The surface this nanobody covers on its target, a late competence development ComFB family protein from Thermithiobacillus, consists of helices and adjoining loops, with hydrophobic side chains set among charged ones.

Target: MEFENVHNYFEHLVFNQVRKQLQDVSQDFCEDVACVALNSLPPRYVRQSVDLLFYMSIEESKEMEGRVEAAVTQAIEYVSTRMRDREGI

Starting nanobody: EVQLLESGGGLVQPGGSLRLSCAASGRISGIIIMAWFRQAPGKERELVSEIIVGPIIYYADSVKGRFTISRDNSKNTLYLQMNSLKPEDTAVYYCNAIQYDNNEISNYWGQGTLVTVSS

Modelled complex:
């Protein structure tokens, strides 16, 4: 039994936002940011089906994109300041 | 390794302006924070301003509205525009960079540039 069609709705949205907001940083940093952003968003699992994506209103989609954008920005700040704290600065 | 070289310090009268520069060279990939710190005689080194990737910019309360941090990625140079300078801004200003790569954090400092605000 395979579960290839069950995904967290936010994964690709977060990954795209990380690529958009961050350039010239390590893969490790991007992955840390992505994890923090995903963990700050509510769990939302979907079947890889057009029903949810086709029936989501424009307003709902814009709100979700805005939440993801903010979550990634906040994650960047969180990860970066934690690394500065580890250096005792 | 990353090398940081500050310039632009000097003597200026109260109310004057200076622009500090910090040129970064070497293996600069993976720098996630660049910052200006300062240390006045007999005081601890303090954060003045920083740019976190994104970008996210922070200013200490004592310099807000007077200082502006910026970065030119094509020249790998960090700037600090200091306006409306006050005697309490007198300090050695240091450039700092935090690099994160391969699960390792590296911290780099320049040698500093002296800013003196006095009549």
């Amino acid at each position: 039994m395979e579960f290839e069609n069950v995904h967290n709705y936010f994964e690709h949205l977060v990954f795209n936002q990380v690529r958009k907001q961050l350039q010239d940083v390590s893969q490790d940093f991007c992955e840390d940011v992505a994890c923090v952003a995903l963990n700050s968003l509510p769990p939302r699992y979907v079947r890889q089906s057009v029903d949810l994506l086709f029936y989501m209103s424009i307003e709902e989609s814009k709100e979700m994109e805005g939440r993801v954008e903010a979550a990634v920005t906040q994650a960047i700040e969180y990860v970066s300041t934690r690394m500065r704290d580890r250096e005792g600065i | 390794e990353v090398q940081l070289l500050e310039s632009g310090g000097g003597l200026v009268q109260p109310g004057g302006s200076l622009r500090l520069s910090c040129a970064a060279s070497g293996r600069i990939s993976g720098i996630i924070i660049m910052a200006w710190f300062r240390q006045a005689p007999g005081k601890e080194r303090e954060l003045v301003s920083e740019i976190i990737v994104g970008p996210i910019i922070y200013y200490a309360d004592s310099v807000k509205g007077r200082f502006t941090i910026s970065r030119d990625n094509s020249k790998n140079t960090l700037y600090l525009q200091m306006n409306s300078l006050k005697p309490e801004d007198t300090a050695v200003y240091y450039c700092n960079a935090i690099q994160y790569d391969n699960n390792e954090i590296s911290n780099y400092w320049g040698q500093g540039t002296l800013v003196t605000v006095s009549s």

Numbering runs sequentially along each chain, not by an antibody scheme. All structures and effects here come from computation, not experiment.

At the start, the binder's Ile32, Ile33, Val53 and Ile56 meet a patch including target Leu22, Val25, Phe29, Ile76 and Ser80. Binder Glu50 forms a salt bridge with target Arg84, while CDR3 stretches from target Ser26 to Ile89. Each variant is compared with its parent, the best design so far.

## Variant 1

Ile28Thr/Asp101Ser/Ile105Val is predicted to improve binding. Binder position 28 in CDR1 makes no lasting contact either way. In CDR3, Ser101 only grazes target Ser26, where aspartate rested, and Val105 keeps target Met83 and Glu87 but loses Arg86. Removing a negative charge near target Asp28 may help, but no swap is isolated. All three are carried forward.

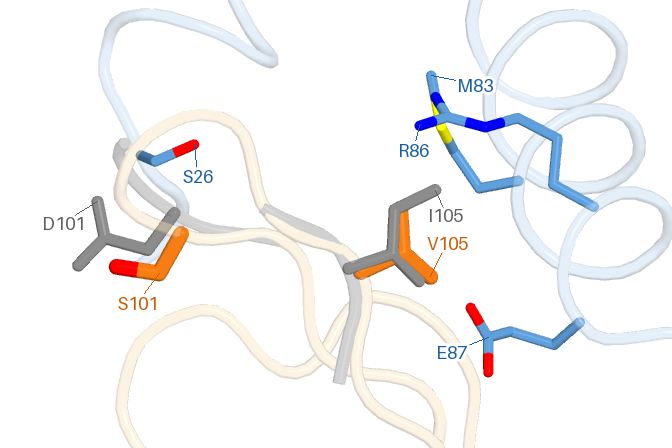
Ile105Val and Asp101Ser near target Ser26, Met83, Arg86 and Glu87, with old side chains gray, new ones orange and target residues blue. Each close-up shows one of several predicted models, with close polar atoms joined by dashes; the discussion ignores those that don't recur across predictions.

## Variant 2

The Ile33Gln/Tyr58Gln/Ile98Lys binder is expected to bind far more weakly than the parent. It has no reliable pose. In the parent, Ile33 lies against target Ser80 and Arg84, Tyr58 hydrogen-bonds to Glu77, and Ile98 brushes Arg84 and Ile89. Lost hydrophobic contact or a lysine near Arg84 could be responsible.

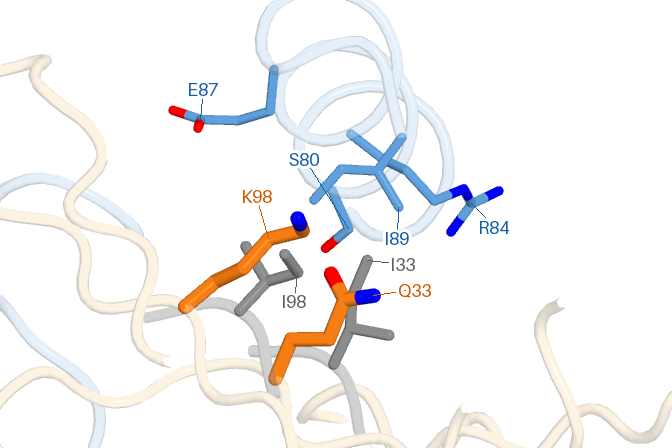
Ile98Lys and Ile33Gln with target Ser80, Arg84, Glu87 and Ile89.

## Variant 3

With Ile31Leu/Ile32Leu/Asn107His, predicted binding suffers greatly. No dependable pose emerges. The parent's Ile31 only skims target Val25, but Ile32 nestles against Phe29, Ser80 and Met83, and Asn107 meets Glu87 and Ile89. Leucine branches differently from isoleucine, which may matter, though the swaps cannot be separated.

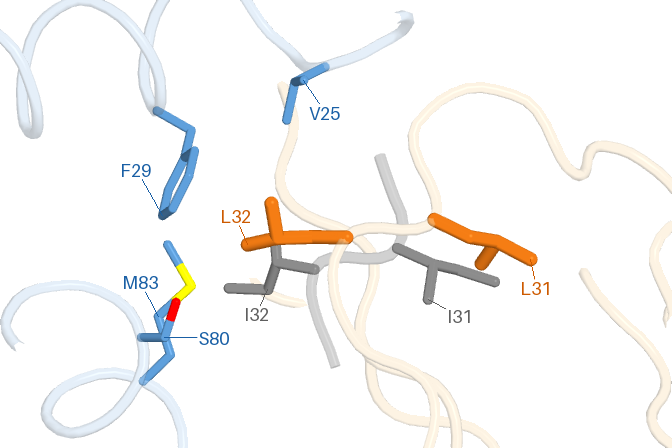
Ile32Leu and Ile31Leu with target Val25, Phe29, Ser80 and Met83.

## Variant 4

Ile56Asp is expected to weaken the complex. This CDR2 isoleucine covers target Thr73, Ile76 and Glu77. Aspartate gives up that cover and brings a negative charge close to Glu77, probably repelling it. Binder Ile52 also loses target Ser80, and a new hydrogen bond from binder Ser29 to target Asp24 does not compensate.

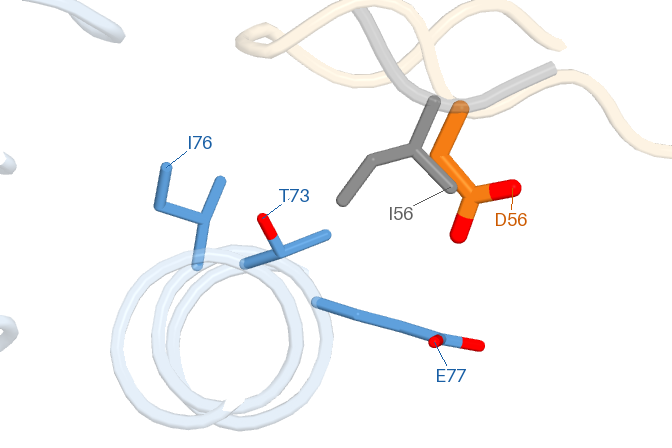
Ile56Asp with target Thr73, Ile76 and Glu77.

## Variant 5

One would expect the Ile32Met variant to bind far more weakly. This CDR1 swap alone leaves no credible pose. Methionine is hydrophobic but longer and unbranched, so the site formed by target Phe29, Ser80 and Met83 appears to need isoleucine's shape.

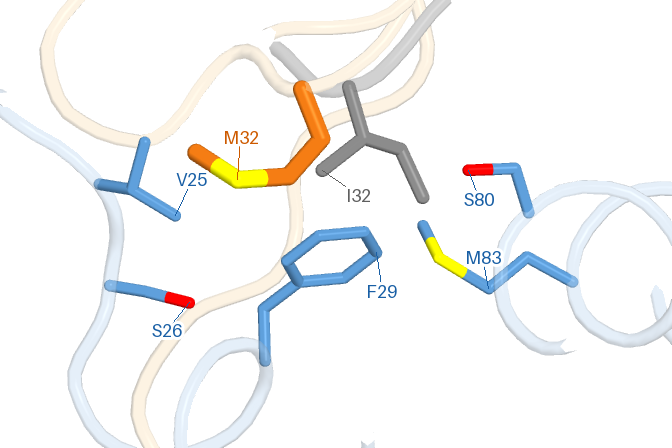
Ile32Met with target Val25, Phe29, Ser80 and Met83.

## Variant 6

Predicted binding strength for Pro55Arg is lower than for the parent. The CDR2 proline has no stable contact, whereas arginine touches and hydrogen-bonds to target Gln21. However, binder Gly30 loses its backbone bond to target Asp24, Val53 loses Val25, and Asn107 loses Ile89. Proline may hold the loop in a useful shape.

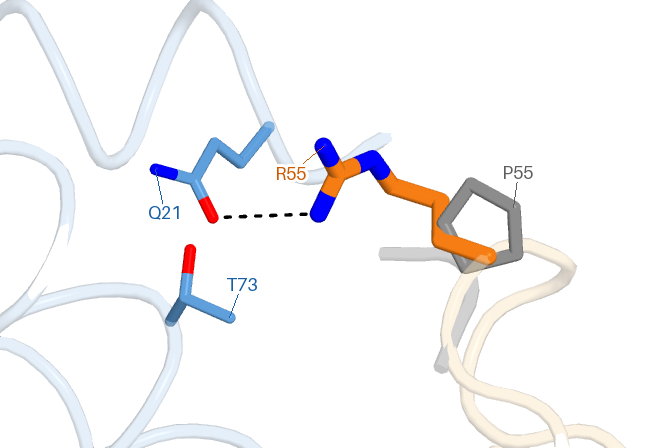
Pro55Arg with target Gln21 and Thr73.

## Variant 7

For Val53Ile/Ile98Arg/Glu104Ile, modelled binding deteriorates sharply. The pose is too uncertain to read. In the parent, Val53 fits against target Leu22, Val25 and Phe29, Ile98 lightly touches Arg84 and Ile89, and Glu104 has no persistent contact. As in variant 2, a positive charge near target Arg84 is a suspect, but an unproven one.

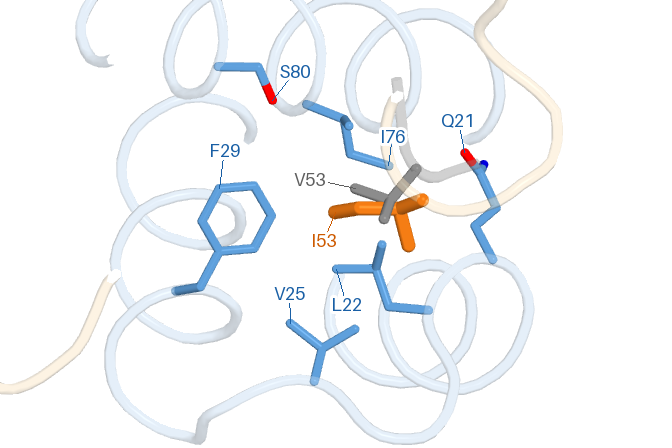
Val53Ile with target Leu22, Val25, Phe29 and Ile76.

## Variant 8

The Val53Leu binder is predicted to bind far more weakly than the parent. Again no trustworthy pose is found. Leucine adds just one carbon and branches farther out, suggesting that target Leu22, Val25 and Phe29 leave little spare room around this CDR2 position.

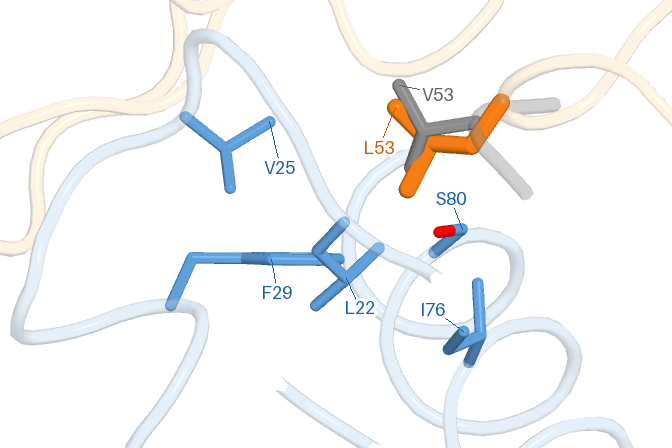
Val53Leu with target Leu22, Val25 and Phe29.

## Variant 9

With Ile52Leu, computed binding suffers. The new CDR2 side chain keeps target Ser80 and adds Glu77, while binder Ile98 gains target Glu87. These added contacts do not explain the decline.

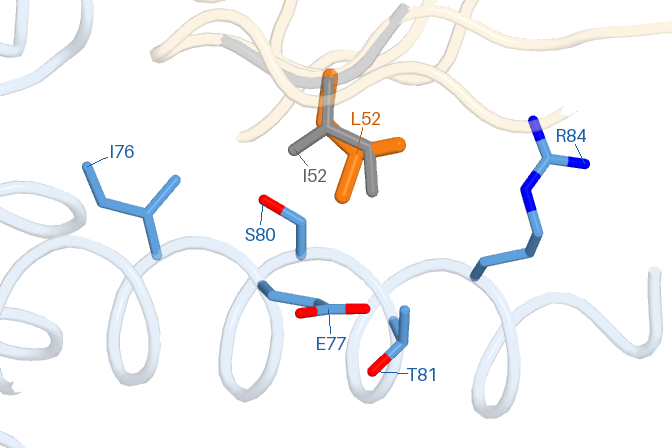
Ile52Leu with target Glu77, Ser80 and Arg84.

## Variant 10

Val53Ile/Gly54Asn/Tyr100His is expected to weaken the complex. Binder Ile53 retains only target Leu22, again suggesting a poor fit for larger residues. Asn54 hydrogen-bonds to target Gln21 and reaches Ile76, which binder Ile56 loses. In CDR3, His100 keeps tyrosine's contacts with target Asp28, Phe29 and Met83, but trades the hydrogen bond to Asp32 for another to Ser26. No single swap can be blamed.

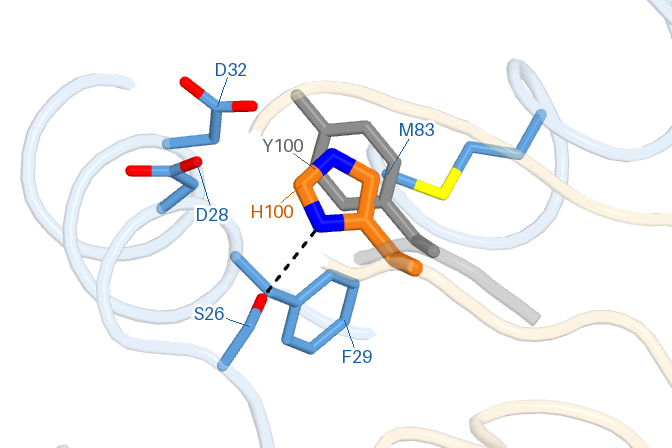
Tyr100His with target Ser26, Asp28, Phe29, Asp32 and Met83.

## Variant 11

One would expect Ile33Asp/Ile56Thr/Tyr58Phe to bind less tightly. Binder Asp33 bonds to target Ser80 and forms a salt bridge with Arg84. Thr56 hydrogen-bonds to target Glu77 but leaves Thr73 and Ile76, and Phe58, lacking a hydroxyl, loses Glu77. Binder Phe37 and Asn107 both lose target Ile89. The new polar bonds apparently cannot repay the lost contacts.

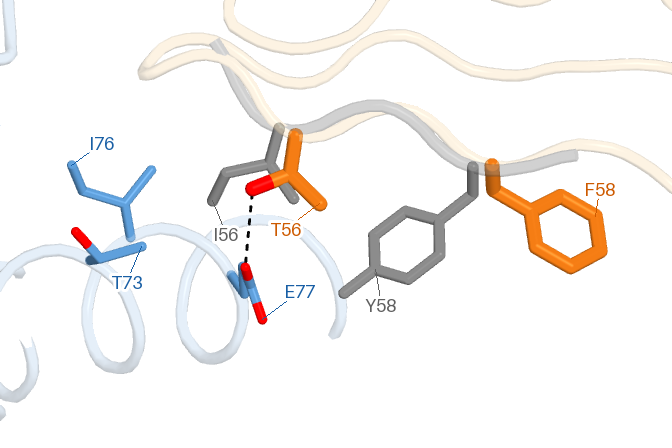
Ile56Thr and Tyr58Phe with target Thr73, Ile76 and Glu77.

## Variant 12

Predicted binding strength for Gly30Asp is higher than for the parent. This CDR1 residue keeps its backbone bond to target Asp24, and now also rests against Ser26 and hydrogen-bonds to its backbone. A backbone NH is a good partner for a carboxylate, which may explain why an acid suits this acidic loop. The swap joins the parent.

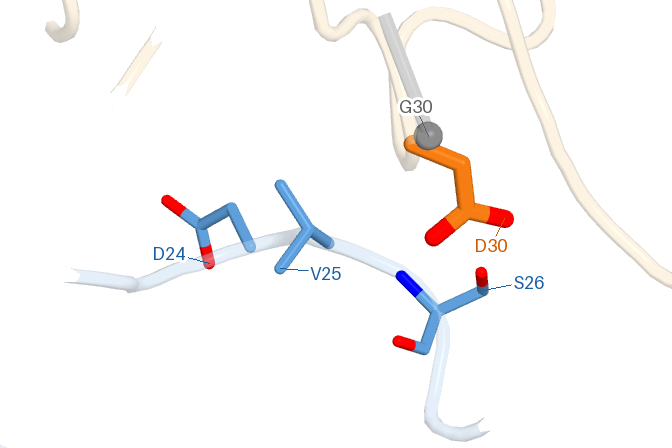
Gly30Asp with target Asp24, Val25 and Ser26.

## Variant 13

For Val105Thr, predicted binding holds about steady. Threonine resembles valine in shape and keeps target Glu87 while losing Met83, so that contact seems to contribute little from this CDR3 position. The parent keeps valine.

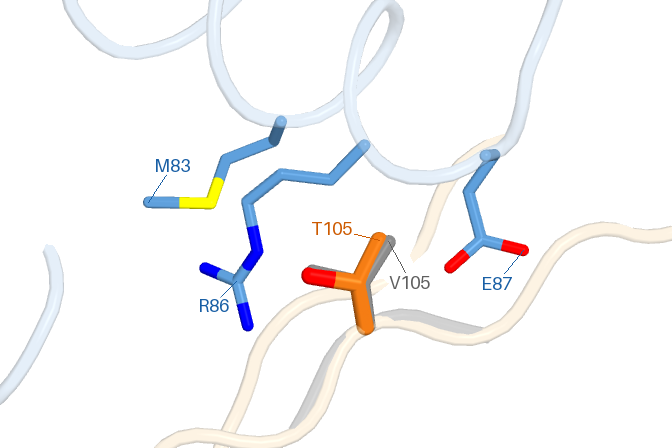
Val105Thr with target Met83, Arg86 and Glu87.

## Variant 14

The Ser29Leu/Val53Tyr/Asn107Val binder is expected to bind far more weakly than the parent. Binder positions 29 and 107 keep their partners. Tyr53 touches target Leu22 and Val25 and bonds to the Gln23 backbone, but loses Phe29. Despite some gains elsewhere, binder Asp30 loses its backbone bond to target Asp24, Ile32 loses Ser80, and Ile33 loses Arg84. The bulky ring may displace CDR1, although it is not tested alone.

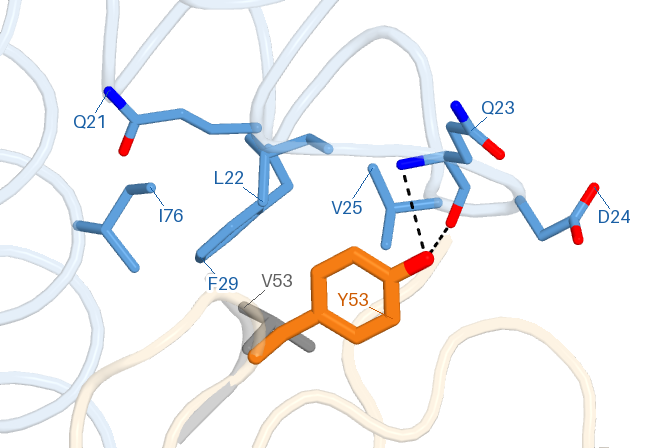
Val53Tyr with target Leu22, Gln23, Val25 and Phe29.

## Variant 15

With Gly54Asp, modelled binding suffers. Glycine skims target Gln21 and Leu22, aspartate only Gln21, and neighboring binder Val53 loses target Val25. This CDR2 turn may need glycine's backbone freedom, consistent with variant 10.

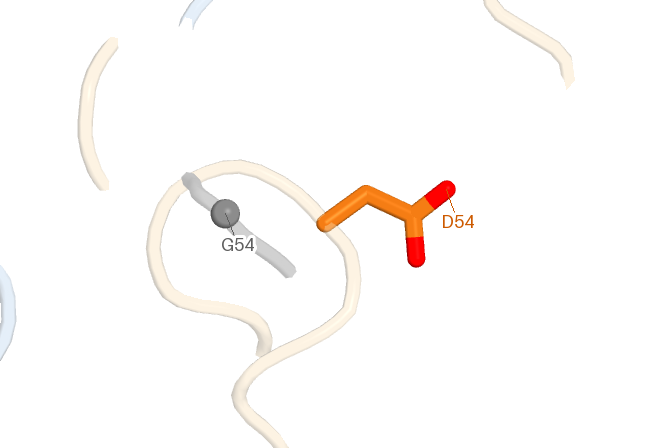
Gly54Asp, with the old binder laid onto the new pose and no target residue close enough to draw.

## Variant 16

Ile56Val is expected to weaken the complex. One carbon shorter, valine loses target Ile76 and only grazes Thr73 and Glu77. Together with the aspartate and threonine variants, this suggests that binder position 56 needs hydrophobic reach.

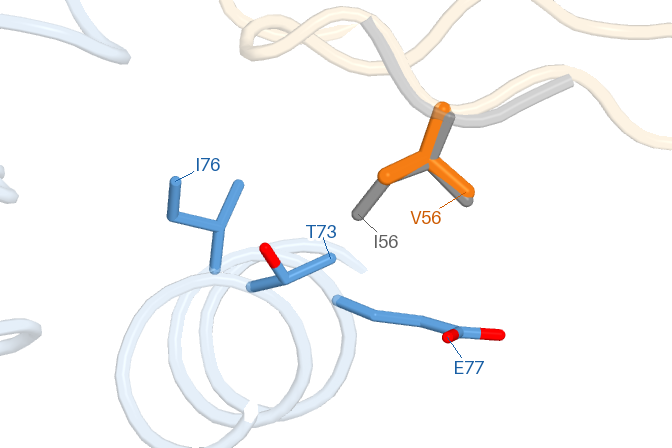
Ile56Val with target Thr73, Ile76 and Glu77.

## Variant 17

One would expect the Tyr58Asn variant to bind more tightly. Although this CDR2 tyrosine bonds to target Glu77 in the earlier parent, it has no consistent contact in the current one. Asparagine restores a hydrogen bond, its short amide plausibly better placed to meet the carboxylate. The swap is kept.

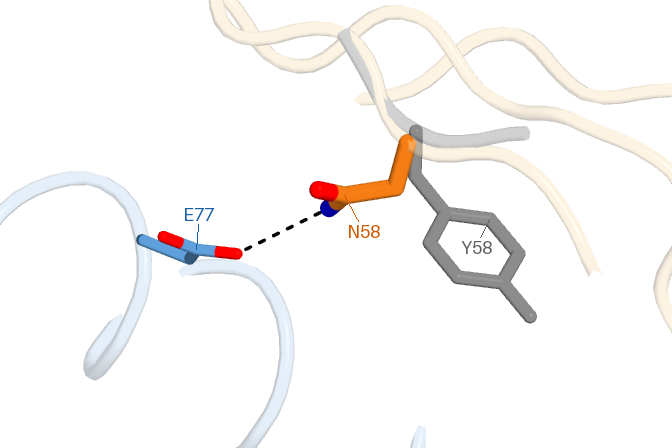
Tyr58Asn with target Glu77.

## What the target wants

The best design combines Ile28Thr/Gly30Asp/Tyr58Asn/Asp101Ser/Ile105Val. It is predicted to bind far better than the start, with moderate confidence in the modelled interface.

Final nanobody: EVQLLESGGGLVQPGGSLRLSCAASGRTSDIIIMAWFRQAPGKERELVSEIIVGPIINYADSVKGRFTISRDNSKNTLYLQMNSLKPEDTAVYYCNAIQYSNNEVSNYWGQGTLVTVSS

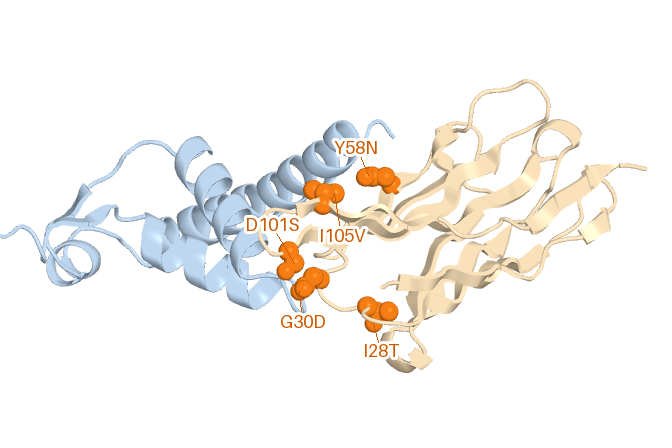
The final complex, with the target pale blue, the binder pale orange and side chains that differ from the start as orange spheres.

The predictions favor a precisely shaped hydrophobic center: binder Ile32 against target Phe29, Ser80 and Met83, Val53 against Leu22, Val25 and Phe29, and Ile56 across Thr73, Ile76 and Glu77. They also favor keeping binder Ile52, Gly54 and Pro55. Binder Ile33 and Tyr100 make central contacts, though neither is changed alone, and Glu50 retains its salt bridge with target Arg84 despite lying near Glu77.

Around that center, they favor short polar side chains with a definite partner: binder Asp30 for the target's Ser26 backbone and Asn58 for Glu77. Binder position 105 accepts valine or threonine.

They argue against reshaping binder position 32, enlarging 53, and shortening 56 or making it acidic. Positive charge at 98 is also suspect, though seen only in combinations. On this surface, a new hydrogen bond is predicted to pay only when the hydrophobic fit survives.